# Side-chain swaps in an antibody Fv against an XRE family regulator

The Fv covered a largely helical surface of a bacterial XRE family transcriptional regulator, where arginines and lysines lay among small polar residues and a few hydrophobic ones.

Target sequence: MHLQSGETLRALMKQRGFSMARMGRYAGVSQSFIHRLCTGEKRSCKPRTAEHIAEALDVPVSLLFVLKESPTRGRNVHGSSTRKGSAA

Starting Fv: VH: QVQLQESGPGLVKPSETLSLTCTVSGGSISKYNWNWIRQPPGKGLEWIGYIFPSEDLDYNPSLKSRVSISTDTSKNQFSLKLSSVTAADTAVYYCVRASELEVGDDDDDSVDALDIWGQGTMVTVSS VL: DIQLTQSPSFLSASVGDRVTITCRASQGVKNLLAWYQQKPGKAPNLLIYAASNLHSGVPSRFSGSGSGTEFTLTISSLQPEDFATYYCQQDKFNPITFGQGTKLEIK

A model of the two together, with the target as the first chain:
């Protein structure tokens, strides 16, 4: 799954009182991985990781993440959906 | 290659503030999880808290009201302040880097591990 | 806080012995458990991370296993330099916590 905005993720974490270390422990990933998501250095994660992050923040997964299989999801610029792969 | 060295007073009076600095050499403190951990003589290890240079931090709830961890990136240092100390705060204090280590092939499989430790510094709280 | 209980607290063994130390968590910590070796007057050294992964430079005679609440550290053939105190540590729950330690002594 692809993270839409690392800044939004960090802002929600601050609002909910989640440190990057607490979020990493909740989601089962390193604090450094959460940091890379927050800075935009990493923009993808496993669906299970995305679900745990959204659960911790009490928001729908779709608020923070989109499916990786469609890099340009929706109808904004391309008008085509091309599968590149399923790895993330 | 990365080395951590604790420094500060070895003796602190009760009710005063314990203040320690960790100097990092052989690497930058940016983008790492920096911890303080203590060990009372002959006893086990207690995590105090951590700082990440982007102002992300967390403390052990048992110490939270008395603890402050900070960084000085220009000096490649991070510091601990522990206020209102008692004899129960007598311990060896370690500064520790948490490194991201791989478990599997994916980034989501990595974990943090406390893999780089300073030598430790003994702090005694006594009148 | 998550309590980690190590068994045994003391262990006496001979060079060449197979040694097993267990760590039990009061709640499931998935695979977020590490093992450390500490010699007197020295800082702990990381041996095993994520339950079963050998840290760089650690001899292959060390191995870890387990998940959830039950974990083991095994030394397959004890060497003279392995006499030390061993700690488990969980990183699933805040605060990070350590076991009480297992002191491994020469028989």
């Amino acid at each position: 799954m692809h993270l839409q905005s690392g800044e939004t993720l960090r802002a929600l974490m601050k609002q909910r009182g989640f440190s990057m270390a607490r979020m990493g422990r909740y989601a089962g990933v390193s604090q450094s991985f959460i940091h890379r998501l927050c800075t935009g250095e990493k923009r993808s994660c496993k669906p299970r990781t995305a679900e745990h992050i959204a659960e911790a923040l009490d928001v729908p997964v779709s608020l923070l993440f989109v499916l990786k299989e469609s890099p340009t999801r929706g109808r904004n610029v391309h008008g085509s959906s091309t599968r590149k792969g399923s790895a993330a | 290659q990365v080395q951590l060295q604790e420094s500060g007073p070895g003796l602190v009076k009760p009710s005063e503030t314990l203040s320690l600095t960790c100097t990092v050499s052989g690497g930058s403190i940016s983008k790492y999880n920096w911890n303080w951990i203590r060990q009372p003589p002959g006893k086990g290890l207690e995590w105090i808290g951590y700082i990440f240079p982007s102002e992300d931090l967390d403390y052990n709830p048992s110490l939270k009201s008395r603890v402050s961890i900070s960084t000085d990136t220009s000096k490649n240092q991070f510091s601990l302040k522990l206020s209102s100390v008692t004899a129960a705060d007598t311990a060896v204090y370690y500064c520790v880097r948490a490194s991201e280590l791989e478990v599997g092939d994916d980034d989501d499989d990595s974990v943090d591990a406390l893999d780089i430790w300073g030598q430790g510094t003994m702090v005694t709280v006594s009148s | 806080d998550i309590q980690l209980t190590q068994s045994p607290s003391f262990l006496s063994a001979s060079v060449g012995d197979r040694v097993t130390i267990t760590c039990r968590a009061s709640q499931g910590v998935k695979n977020l458990l590490a093992w450390y070796q500490q010699k007197p007057g020295k800082a702990p050294n990381l041996l095993i991370y994520a339950a079963s992964n050998l840290h760089s430079g650690v001899p292959s005679r060390f191995s870890g296993s387990g998940s959830g609440t039950e974990f083991t550290l095994t030394i397959s053939s004890l060497q003279p330099e392995d006499f030390a105190t061993y700690y488990c540590q969980q990183d699933k729950f805040n605060p990070i916590t350590f076991g009480q330690g297992t002191k491994l002594e020469i028989k």

Residues were numbered sequentially along each chain, without an antibody numbering scheme. All structures and outcomes were computed, and none was confirmed by experiment. Each variant was made from the best design so far, called the parent sequence.

## 1. VH D56->Q, L57->N, D112->L; VL F93->E

VH D56 formed a salt bridge with target R10, and VH D112 hydrogen-bonded to the target Q31 backbone. VH L57 and VL F93 grazed the target. Once swapped, the Fv was predicted to grip more loosely than the parent sequence. No reliable pose emerged, so the loss of the aspartate contacts was only a possible cause.

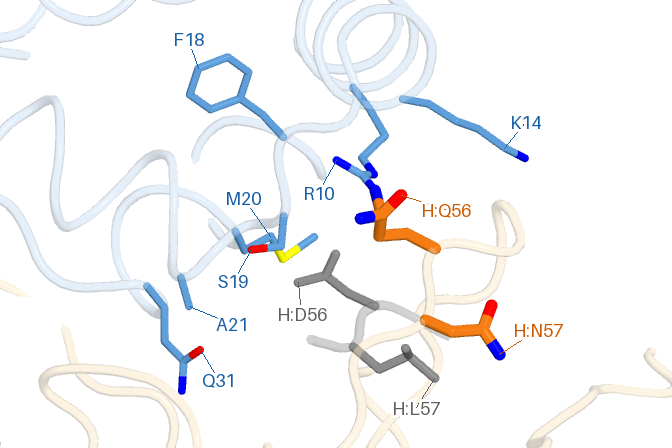
VH D56->Q and L57->N near target R10, S19 and M20, with old side chains gray, new ones orange and target residues blue. These views use one predicted model apiece and draw its polar contacts as dashes; some don't hold up in repeat predictions, and the text doesn't count them.

## 2. VH N33->E, D56->N; VL D91->S

VH N33 hydrogen-bonded to target Q31, while VH D56 and VL D91 paired with target R10 and R25, respectively. When these swaps were modeled, the complex was destabilized. Its geometry was uncertain, but removing two charges that faced arginines may have contributed.

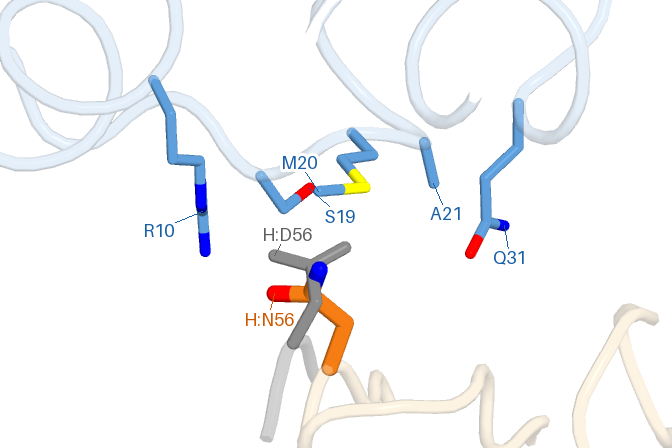
VH D56->N near target R10, S19 and M20.

## 3. VH E100->K, D106->L, S110->H; VL F93->R

VH E100 paired with target R36, and VH D106 with target K46. VH S110 shared a backbone hydrogen bond with target S30, and VL F93 brushed target R25. Carrying these swaps, the Fv was expected to attach less firmly. It could not be placed reliably, though a more positive binder plausibly suited this basic surface poorly.

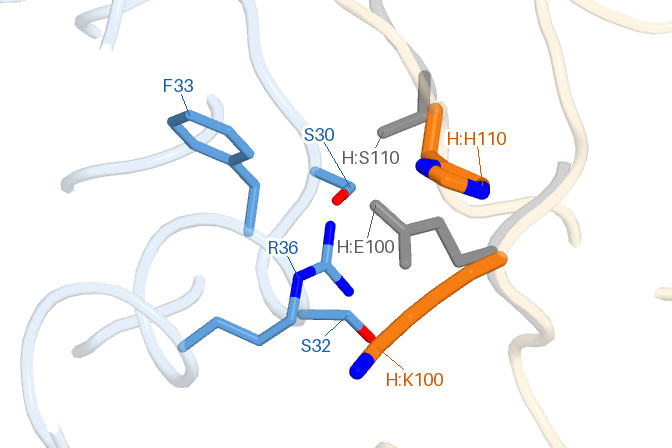
VH S110->H and E100->K laid onto the parent pose, near target S30 and R36.

## 4. VH P53->L; VL D91->F, K92->R, N94->D

VH P53 had no lasting contact. Target R25 formed a salt bridge with VL D91 and a hydrogen bond with VL N94, and lightly touched VL K92. By the model's reckoning, this variant was a stronger binder, and it became the parent sequence.

VH L53 reached target H35, VL F91 lay against target R25, and VL R92 stayed peripheral. VL D94 took over the salt bridge and also touched target R22. Adding packing while keeping a charge partner probably helped, although no swap was isolated.

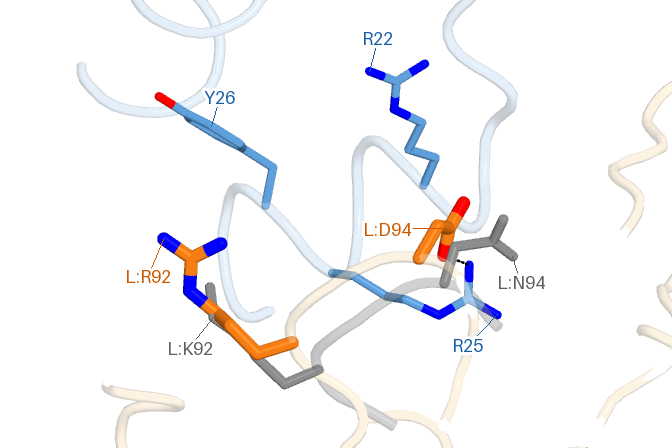
VL N94->D and K92->R near target R22, R25 and Y26.

## 5. VH N33->H, D56->V, D108->Q, D109->E

VH N33 now only grazed the target. VH D56 paired with target R10, VH D109 paired with target K46, and VH D108 hydrogen-bonded to target T49 and the K46 backbone. In the prediction, this variant performed far worse than the parent sequence. No dependable pose was found, but disruption of two separate acidic contact sites was a plausible cause.

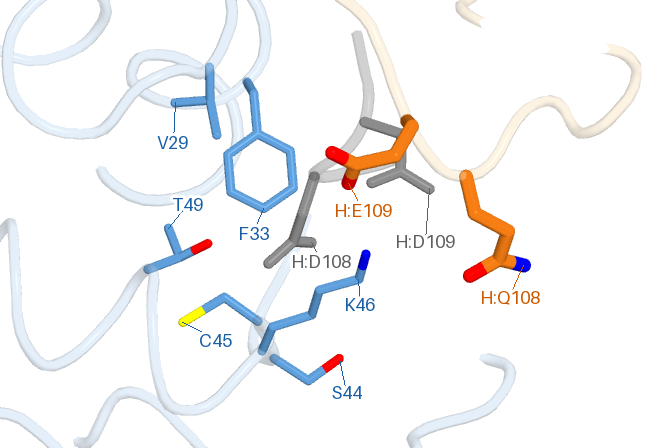
VH D108->Q and D109->E laid onto the parent pose, near target F33, K46 and T49.

## 6. VH Y50->L, S110->G; VL F93->S

VH Y50 packed against and hydrogen-bonded to target S19 and A21. VH S110 met target S30 backbone to backbone, and VL F93 had no stable contact. These swaps left predicted binding about the same and were not kept.

VH L50 still touched target A21, and VH G110 preserved the backbone bond, which needs no side chain. Target R25 gained bonds to VH D58 and VL R92 but lost its packing with VL F91, so gains and losses may have cancelled.

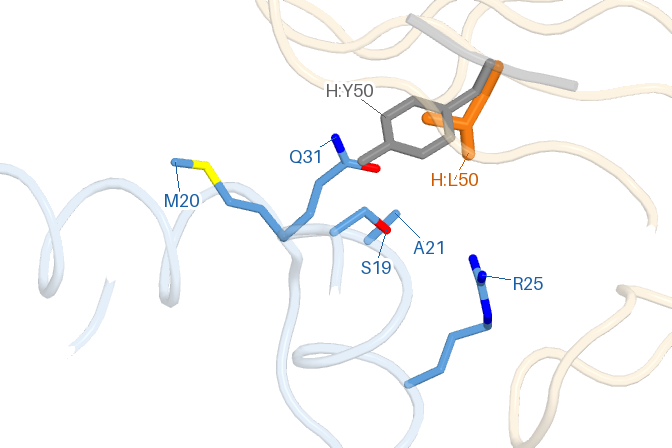
VH Y50->L near target S19, A21 and R25.

## 7. VH S99->G; VL F93->S, I96->L

Of these residues, only VL I96 made steady contact, resting on target R25. With the swaps made, the Fv was predicted to grip more tightly, and all three were carried forward.

VL L96 kept that contact, and VL S93 brushed the same arginine. VL K30 and R92 gained hydrogen bonds to the target backbone at Y26 and R25, respectively, and VL L32 met target G28. The light chain may have settled closer, outweighing hydrogen bonds lost by VH Y50 and D58.

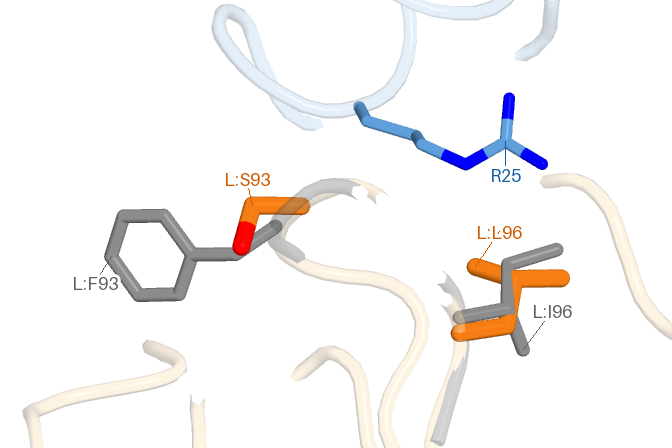
VL I96->L and F93->S near target R25.

## 8. VH Y50->L

VH Y50 hydrogen-bonded to target S19 and touched target A21. When this swap was modeled alone, the complex was greatly stabilized, and the variant became the parent sequence.

Leucine retained the alanine contact, while VH D58 gained a hydrogen bond to target S19 and a salt bridge with target R25. The smaller side chain probably made room for that aspartate. Variant 6 had included this swap without net gain, so its benefit apparently depended on the surrounding residues.

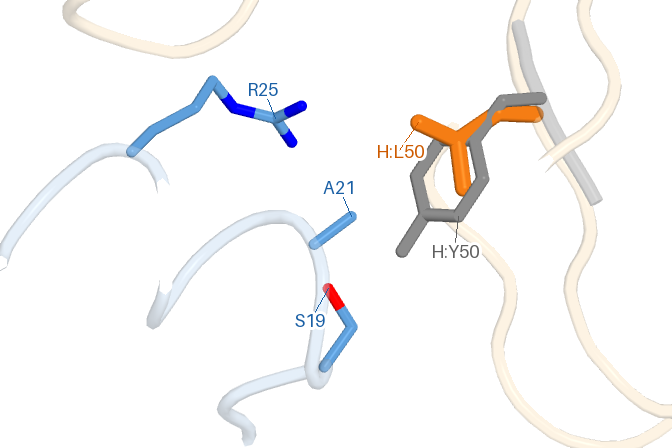
VH Y50->L beside target S19, A21 and R25.

## 9. VH E100->L

VH E100 hydrogen-bonded to target S30, touched S32 and formed a salt bridge with R36. Carrying leucine, the Fv was expected to attach far less firmly. At this position only packing against target S30 survived, suggesting that the carboxylate mattered more than bulk.

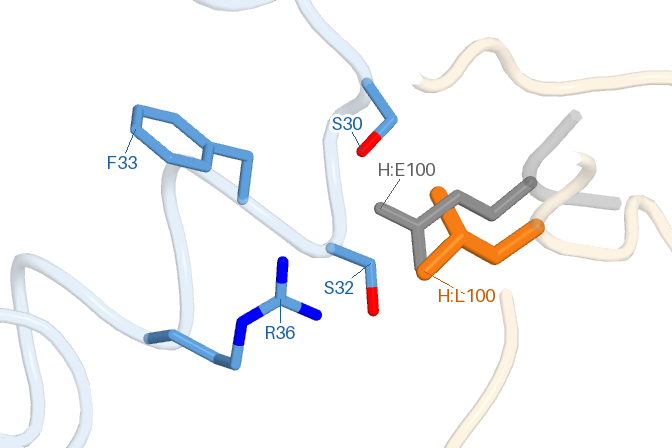
VH E100->L near target S30, S32 and R36.

## 10. VH D56->H, D58->A, D108->A

VH D56 paired with target R10, and VH D58 with target R22 and R25. VH D108 nestled among target F33, C45, K46 and T49. By the model's reckoning, the variant was a far weaker binder. The replacements made almost no contact and the pose shifted, probably because several anchors vanished together.

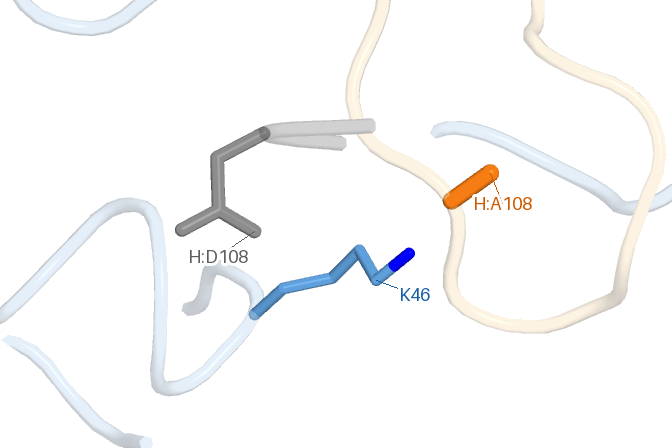
VH D108->A near target K46, with the parent Fv laid onto the new pose.

## 11. VH Y32->W, F52->M, S110->T; VL R92->Q

VH Y32 skimmed the target, VH F52 lay against target M20, Q31 and H35, and VH S110 hydrogen-bonded to target S30. VL R92 bonded to the target backbone at R25 and Y26. This variant was computed to perform far worse than the parent sequence.

VH W32 and T110 preserved the earlier contacts, whereas VH M52 lost target H35 and VL Q92 lost the backbone bonds. Either loss could have been responsible.

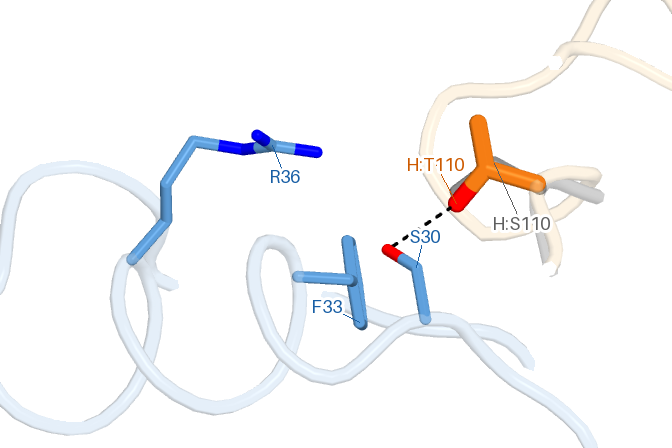
VH S110->T near target S30, F33 and R36.

## 12. VH D58->Q

VH D58 hydrogen-bonded to target S19 and bridged target R22 and R25. The swap sharply reduced predicted binding. Glutamine kept the hydrogen bond but neither salt bridge, pointing to charge as the important property. A new pairing of VH E55 with target R10 did not compensate.

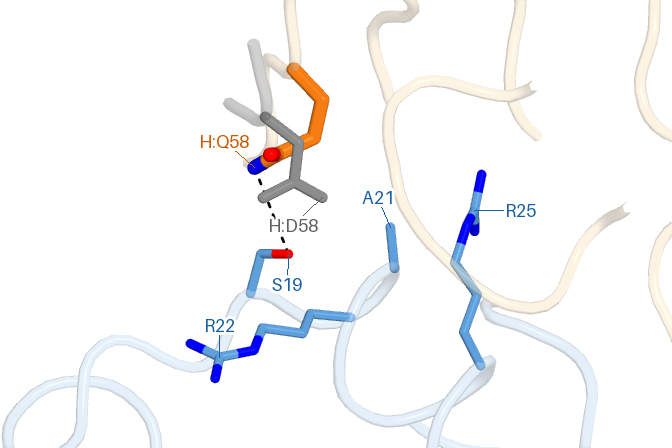
VH D58->Q near target S19, R22 and R25.

## 13. VH D107->N; VL D94->Y, L96->R

VH D107 paired with target K42, and VL D94 with target R22 and R25, the latter also touching VL L96. Once swapped, the Fv was predicted to grip far more loosely.

VH N107 reached target K42 only through a backbone hydrogen bond, VL Y94 rested on target A21 and R25, and VL R96 found no steady partner. Removing acids while adding a positive charge probably spoiled the electrostatic match.

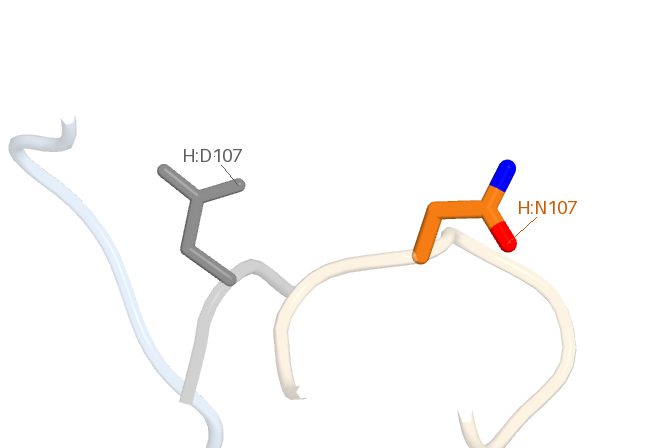
VH D107->N, with the parent Fv laid onto the new pose and no target residue near enough to draw.

## 14. VH D58->F

In the parent sequence, VH D58 engaged target S19, R22 and R25. When phenylalanine was modeled there, the complex was greatly destabilized. The ring lay against target S19 and A21, but the salt bridges disappeared, as did that between VH D56 and target R10. As with glutamine and alanine at this position, missing charge was a likely factor.

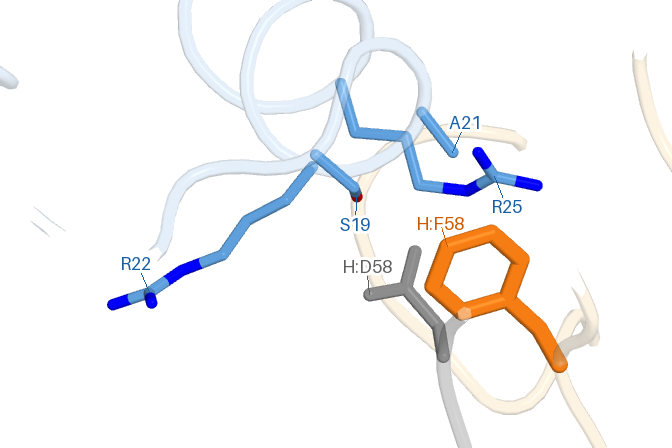
VH D58->F near target S19, A21, R22 and R25.

## 15. VH N33->G, F52->L; VL L96->F

VH N33 hydrogen-bonded to target Q31, VH F52 covered target M20, Q31 and H35, and VL L96 touched target R25. Carrying these swaps, the Fv was expected to attach far less firmly.

VL F96 kept its contact, but VH G33 lost target Q31, and VH L52 traded target H35 for A21. Together with variant 11, this hinted that an aromatic ring at VH 52 helped reach the histidine, although neither variant isolated it.

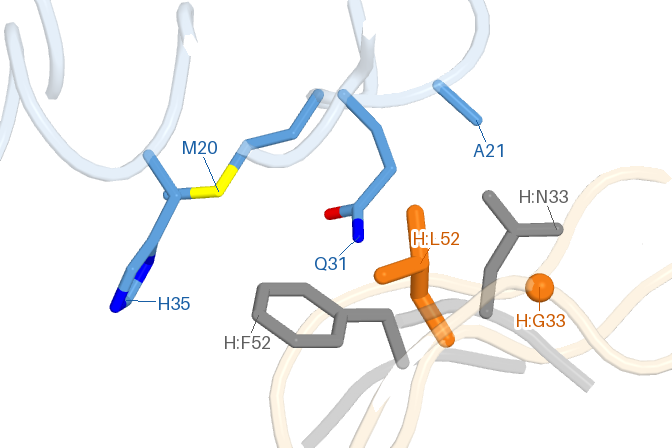
VH F52->L and N33->G near target M20, A21, Q31 and H35.

## 16. VL F91->Y

VL F91 lay against target R25. The swap reduced predicted binding. Tyrosine only grazed that arginine, and VL R92 lost its hydrogen bond to the same residue's backbone. The added hydroxyl may have displaced the ring.

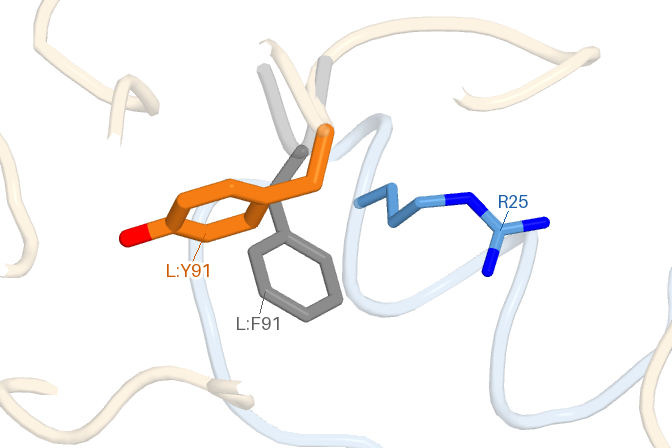
VL F91->Y near target R25.

## The resulting design and the target's preferences

Variant 8 was the best overall, with a confidently modeled interface and far stronger predicted binding than the starting Fv. It carried VH Y50->L, P53->L and S99->G, with VL D91->F, K92->R, F93->S, N94->D and I96->L.

Final Fv: VH: QVQLQESGPGLVKPSETLSLTCTVSGGSISKYNWNWIRQPPGKGLEWIGLIFLSEDLDYNPSLKSRVSISTDTSKNQFSLKLSSVTAADTAVYYCVRAGELEVGDDDDDSVDALDIWGQGTMVTVSS VL: DIQLTQSPSFLSASVGDRVTITCRASQGVKNLLAWYQQKPGKAPNLLIYAASNLHSGVPSRFSGSGSGTEFTLTISSLQPEDFATYYCQQFRSDPLTFGQGTKLEIK

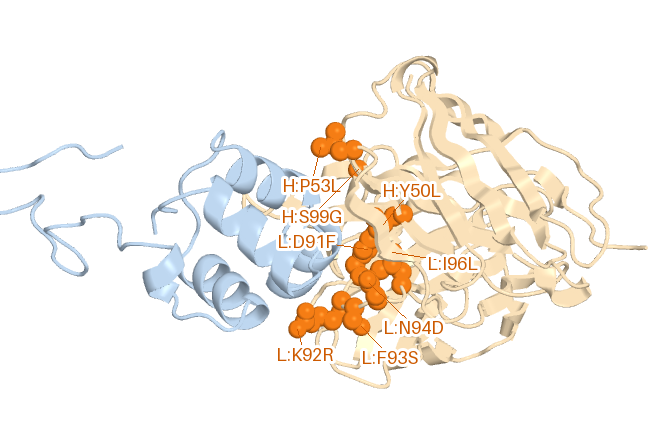
The final complex, with the target pale blue, the Fv pale orange and side chains differing from the start as orange spheres.

The predictions favored acidic side chains facing the target's basic ones. Single swaps supported this at VH D58, opposite target R22 and R25, and at VH E100, opposite target R36. Grouped swaps suggested the same for VH D56 near target R10, VL D94 near target R22 and R25, and VH D106 to D109 around target K42 and K46.

Between these charges, the predictions favored leucine over tyrosine at VH 50 in the later background, and phenylalanine over tyrosine at VL 91. Less directly, they supported phenylalanine at VH 52 against target H35, and arginine at VL 92, where it reached the target backbone. They disfavored adding a hydroxyl to the ring beside target R25 and, most clearly, replacing an interface carboxylate with an amide or hydrophobic group when no other acid took over its pairing.